# Editing a minibinder against CtsR

The target is the transcriptional regulator CtsR from Streptococcus sp. DD12.

Target sequence: MKNTSDSIEAYIKQLIAQTGFAEIQRSRLADDFSVVPSQINYVLKTRFNANQGYLVESKRGGGGYIRIVRVEYSDQHQLVQEVLESIGQQISQTVFMDIIQLLYERQVLTQREGTILLAATTDDILGENAASLRANMLREILQRIDRKG

Starting binder sequence: QPENEAIRKFLIKVFRQELKKNGYDDVSEKELREVWSEAVEYSEKHPDESVLTAALRMFKERRAAQ

Every structure and outcome here comes from prediction, and none has been measured.

## Trial 1: serine 50 to histidine

The binder's Ser50 sits in a loop, resting against the target's Met97 and hydrogen bonding to its Asp98. With histidine there, the design underperforms the starting sequence in silico and cannot be placed confidently on the target. The ring may be too bulky for a spot where a small hydroxyl reaches the carboxylate. The starting design remains the parent sequence, the one on which the next edit is made.

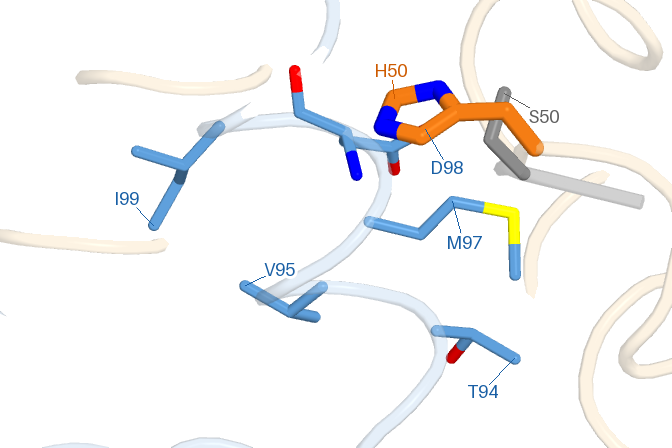
Serine 50 to histidine, overlaid on the parent's pose near the target's Met97 and Asp98, with the old side chain gray, the new orange and target residues blue. Each close-up shows one of several predicted models, with close polar atoms joined by dashes; some don't hold up in repeat predictions, and the text doesn't count them.

## Trial 2: glutamine 1 to threonine, asparagine 4 to methionine, phenylalanine 10 to arginine

In the binder's opening loop, Gln1 has no steady partner and Asn4 grazes the target's Gln90. Phe10, in helix 1, lies against the target's Leu79, Glu82, Val83 and Leu102. Together the edits are predicted to be damaging, and no reliable complex emerges. Putting a charge into that largely greasy patch is a plausible cause, though it is not tested alone.

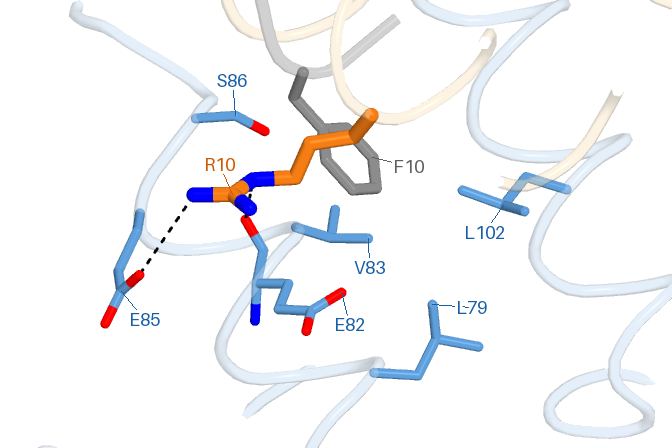
Phenylalanine 10 to arginine, near the target's Leu79, Glu82, Val83 and Leu102.

## Trial 3: asparagine 4 to aspartate, valine 14 to serine, valine 51 to isoleucine

Asn4 is peripheral, but Val14 in helix 1 touches the target's Leu102, and the backbone of Val51 in helix 3 hydrogen bonds to the target's Asp98. The variant is a poorer predicted binder, with an uncertain position. Serine may give up useful nonpolar contact, although any of the edits could contribute.

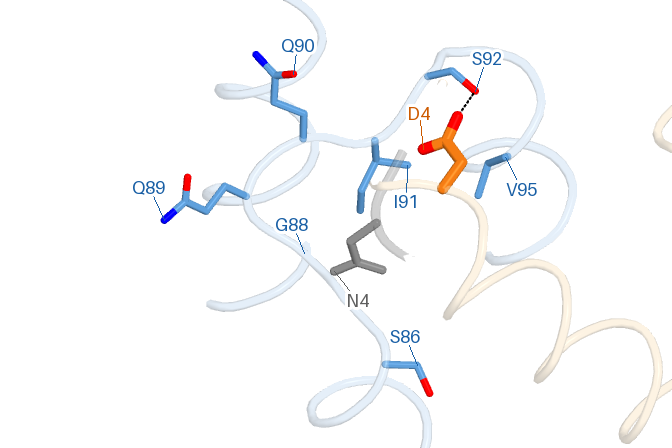
Asparagine 4 to aspartate, near the target's Ser86, Gln90 and Ser92.

## Trial 4: leucine 11 to alanine

Leu11, in the binder's first helix, leans on the target's Asp98. The alanine version is inferior by the score and has no dependable pose. A methyl group probably leaves empty space, either at the interface or within the binder's own fold.

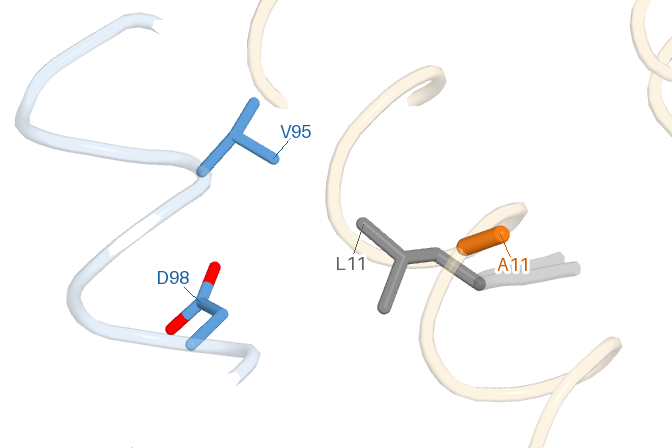
Leucine 11 to alanine, beside the target's Val95 and Asp98.

## Trial 5: glutamate 3 to isoleucine, isoleucine 7 to glycine, serine 50 to glutamine

The binder's Glu3 brushes the target's Gln90, Ile7 in helix 1 meets the target's Ser86 and Ile99, and Ser50 bonds to the target's Asp98. This combination underperforms in silico, leaving the binding mode unresolved. Glycine removes packing and tends to loosen helices, while glutamine may be too long to replace serine.

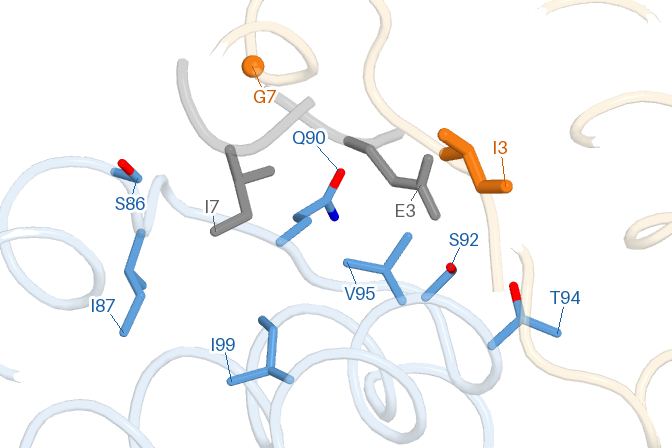
Glutamate 3 to isoleucine and isoleucine 7 to glycine, overlaid on the parent's pose near the target's Ser86, Gln90 and Ile99.

## Trial 6: leucine 52 to tyrosine

Leu52, near the start of the binder's helix 3, hydrogen bonds to the target's Asp98 through its backbone. Tyrosine is predicted to be damaging, and the model finds no convincing placement. Tyrosine has the same backbone atoms, so its larger ring presumably disturbs how the helix sits.

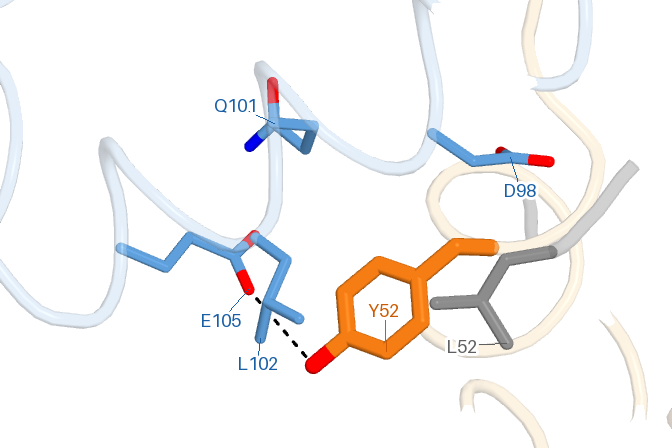
Leucine 52 to tyrosine, near the target's Asp98, Gln101 and Leu102.

## Trial 7: glutamate 3 to leucine, valine 51 to threonine

Glu3 only skims the target's Gln90, whereas Val51 offers its backbone to the target's Asp98. Changing both gives a poorer predicted binder with no trustworthy contacts to inspect. Threonine is shaped like valine, so its added polarity may be unwelcome, but the edit at position 3 could also be responsible.

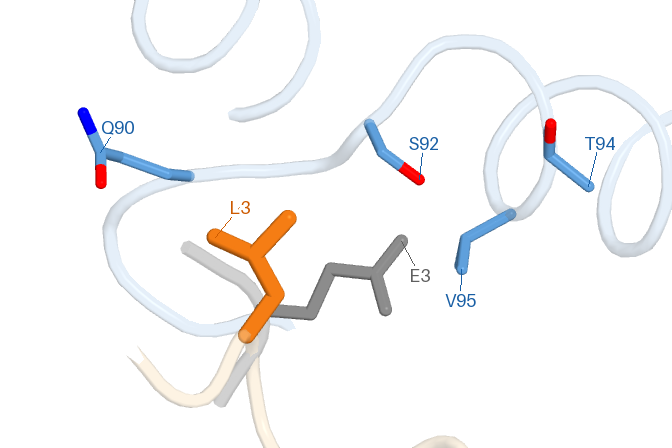
Glutamate 3 to leucine, near the target's Gln90, Ser92 and Val95.

## Trial 8: isoleucine 7 to phenylalanine, serine 43 to glycine

The binder's Ile7 nestles against the target's Ser86 and Ile99, and Ser43 in helix 2 lightly touches the target's Thr94. By the score the pair is inferior, and the docking becomes uncertain. A rigid ring may fit badly at position 7, or glycine may weaken helix 2.

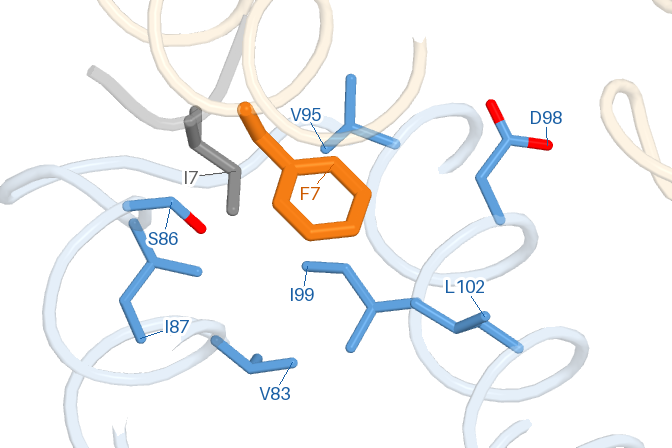
Isoleucine 7 to phenylalanine, among the target's Val83, Ser86, Val95 and Ile99.

## Trial 9: aspartate 48 to glutamate

Asp48, in a binder loop, makes glancing contact with the target's Met97. The edit is predicted to be tolerated, ranking about level with the parent sequence. Glu48 keeps the charge and has no steady target partner, which probably explains the indifference. The parent sequence is still the starting design.

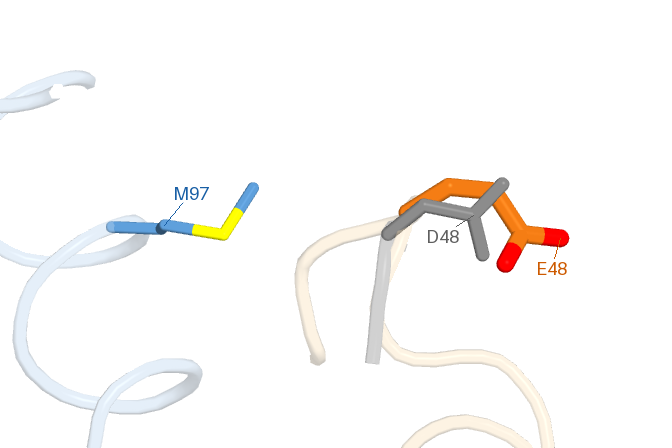
Aspartate 48 to glutamate, near the target's Met97.

## Trial 10: proline 2 to threonine, glutamate 3 to serine, glutamine 17 to tryptophan

These binder residues lie at the margins. Pro2 has no consistent contact, Glu3 grazes the target's Gln90, and Gln17 in helix 1 just reaches the target's Arg106. The variant underperforms in silico and lacks a credible pose. Such faint original contacts do not explain the loss.

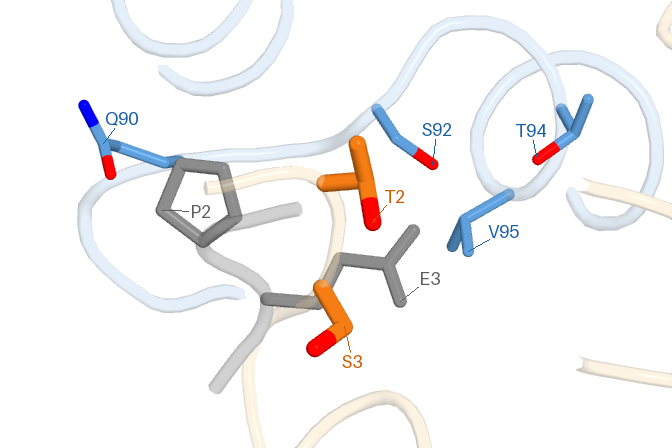
Glutamate 3 to serine and proline 2 to threonine, overlaid on the parent's pose near the target's Gln90 and Ser92.

## Trial 11: serine 50 to glycine, leucine 52 to phenylalanine

Both binder residues hydrogen bond to the target's Asp98, Leu52 through its backbone. Replacing them is predicted to be damaging, with no clear bound arrangement. Removing the hydroxyl, adding a ring, or both may unsettle the entry to helix 3.

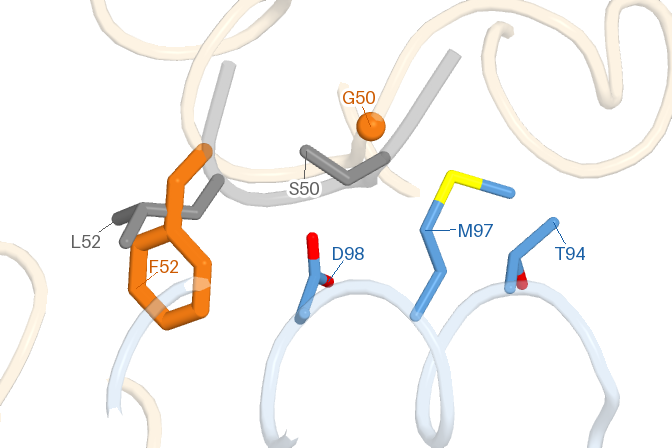
Serine 50 to glycine and leucine 52 to phenylalanine, overlaid on the parent's pose near the target's Met97 and Asp98.

## Trial 12: alanine 6 to glycine, isoleucine 7 to methionine, glutamate 18 to aspartate

Along helix 1, Ala6 touches the target's Ser86, Ile7 touches its Ser86 and Ile99, and Glu18 sits near its like-charged Glu105. The variant outperforms the starting design in silico and becomes the parent sequence.

The binder shifts. Gly6 hardly touches the target, but Met7 reaches the target's Val83, Ile87 and Val95 as well as Ser86 and Ile99, and Asp18 forms a salt bridge with the target's Arg106. Glu3 and Asn4 engage the target's Gln90 and Ser92 respectively, while Ser50 and Leu52 lose their hydrogen bonds to its Asp98. Methionine's flexible reach and relief of charge repulsion are both plausible contributors.

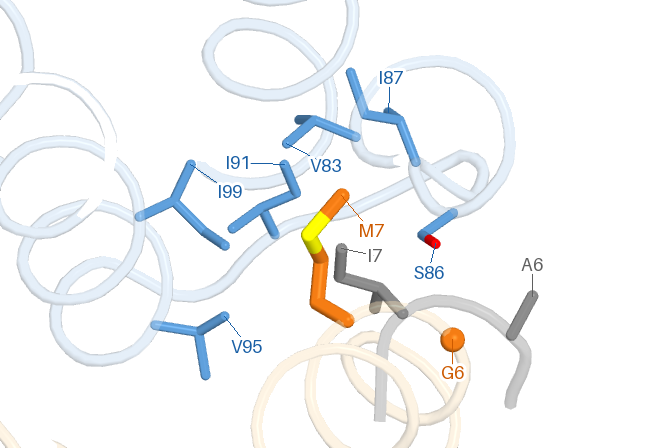
Isoleucine 7 to methionine and alanine 6 to glycine, near the target's Val83, Ser86, Ile87, Val95 and Ile99.

## Trial 13: aspartate 18 to arginine

The binder's Asp18 pairs with the target's Arg106, and this edit reverses its charge. The result is a better predicted binder and is carried forward. Arg18 forms a salt bridge with the target's Glu105, apparently turning the original repulsion into attraction. The pose moves again, which may also help. Glu3 replaces Asn4 in bonding to the target's Ser92 backbone, and both Glu3 and Leu11 settle against the target's Val95.

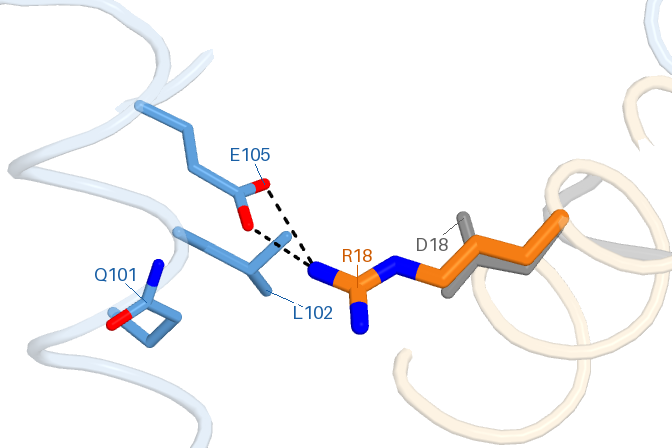
Aspartate 18 to arginine, with the old binder overlaid on the new pose near the target's Gln101, Leu102 and Glu105.

## Trial 14: asparagine 4 to serine

In the current pose, the binder's Asn4 hydrogen bonds to the backbone of the target's Ser86. Serine is predicted to be advantageous and joins the parent sequence. It keeps that bond, while Pro2 gains contact with the target's Gln90 and Ser92. The shorter side chain may let the opening loop lie closer.

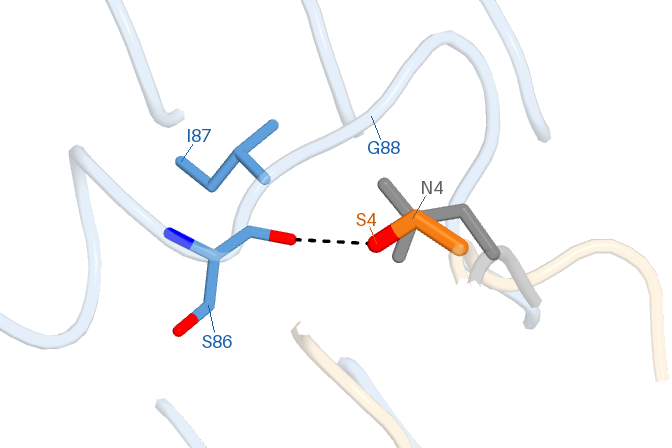
Asparagine 4 to serine, beside the target's Ser86, Ile87 and Gly88.

## Trial 15: proline 2 to leucine, phenylalanine 10 to leucine

Pro2 rests on the target's Gln90 and Ser92, and Phe10 spans the target's Leu79, Glu82, Val83, Ile99 and Leu102. The variant is superior by the score, so both edits stay. Leu2 keeps proline's partners, while Leu10 retains only the target's Glu82 and Val83. The contacts do not explain the gain, and neither edit can take sole credit.

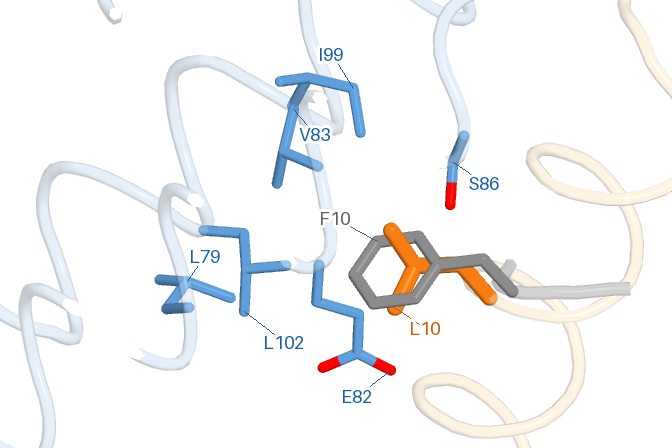
Phenylalanine 10 to leucine, near the target's Leu79, Glu82, Val83 and Leu102.

## Trial 16: leucine 10 to threonine

The binder's Leu10 sits against the target's Glu82 and Val83. With threonine, the design underperforms in silico, so leucine stays. Thr10 merely brushes the target's Ser86, and Met7 loses the target's Val95. A short, polar side chain seems unable to cover this patch.

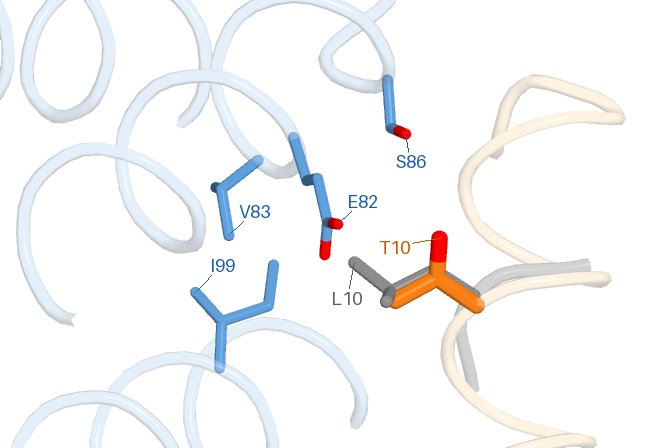
Leucine 10 to threonine, near the target's Glu82, Val83 and Ser86.

## Trial 17: tryptophan 36 to tyrosine, proline 47 to lysine, threonine 53 to serine

Trp36 in helix 2 has no steady target contact, the backbone of loop residue Pro47 bonds to the target's Gln93, and Thr53 in helix 3 grazes the target's Asp98. Together the edits are predicted to be advantageous, and all enter the parent sequence.

Lys47 preserves the backbone bond and adds a salt bridge to the target's Asp123, while Tyr36 and Ser53 gain no partners. Elsewhere, Val51 picks up the target's Val95 and Glu3 leaves its Ile91. The new charge pair is the likeliest explanation, though it is not isolated.

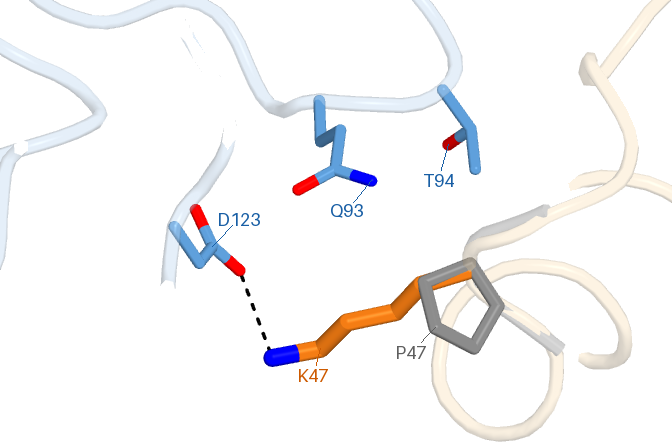
Proline 47 to lysine, near the target's Gln93, Thr94 and Asp123.

## Trial 18: leucine 10 to isoleucine, histidine 46 to serine, lysine 47 to leucine

Leu10 contacts the target's Glu82 and Val83, loop residue His46 skims its Thr94, and Lys47 engages its Gln93 and Asp123. This variant is a poorer predicted binder and is set aside.

Ile10 and Ser46 keep the same partners. Leu47 still touches the target but loses the salt bridge and backbone bond. Leu2 also parts from the target's Gln90, and Met7 loses a backbone hydrogen bond to its Ser86. The missing polar interactions probably matter, although the edits cannot be separated.

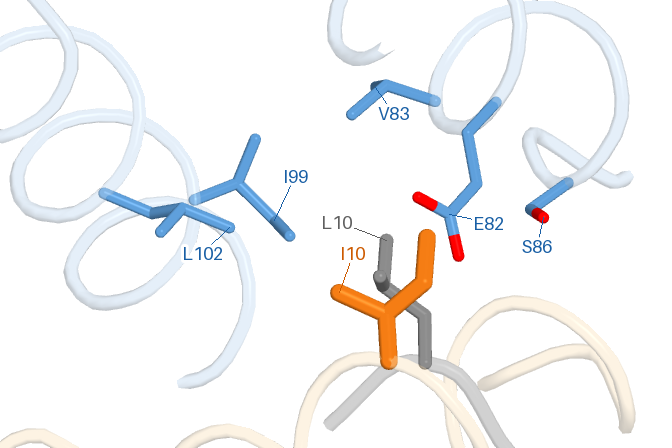
Leucine 10 to isoleucine, near the target's Glu82, Val83 and Ser86.

## The final design

The best design comes from trial 17. It is a far better predicted binder than the start, with a confidently modelled interface. It carries Leu2, Ser4, Gly6, Met7, Leu10, Arg18, Tyr36, Lys47 and Ser53, and its Ser50 and Leu52 once again hydrogen bond to the target's Asp98.

Final binder sequence: QLESEGMRKLLIKVFRQRLKKNGYDDVSEKELREVYSEAVEYSEKHKDESVLSAALRMFKERRAAQ

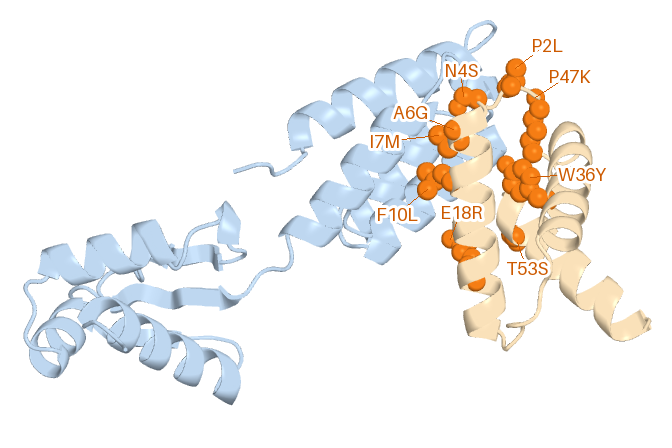
The final complex, with the target pale blue, the binder pale orange and side chains that differ from the start as orange spheres.

## What CtsR wants from a binder

The predictions favor a nonpolar face on helix 1. Flexible Met7 reaches the target's Ile87, Val95 and Ile99, Leu10 covers its Val83, and Leu11 and Val14 meet its Val95 and Leu102. Just before that helix, a small Ser4 bonds to the target's Ser86 backbone.

Around this patch, they favor positive charges facing the target's acids: binder Lys13, Arg18 and Lys47 pair with target Glu82, Glu105 and Asp123. Of these, only Arg18 is tested alone. The target's Asp98 is held by the binder's Ser50 and the backbones of Val51 and Leu52.

The predictions disfavor shrinking position 10 to threonine or 11 to alanine, and enlarging position 50 to histidine or 52 to tyrosine. Combined edits also suggest, less firmly, avoiding glycine or a rigid ring at 7, a charge at 10, and the loss of lysine at 47.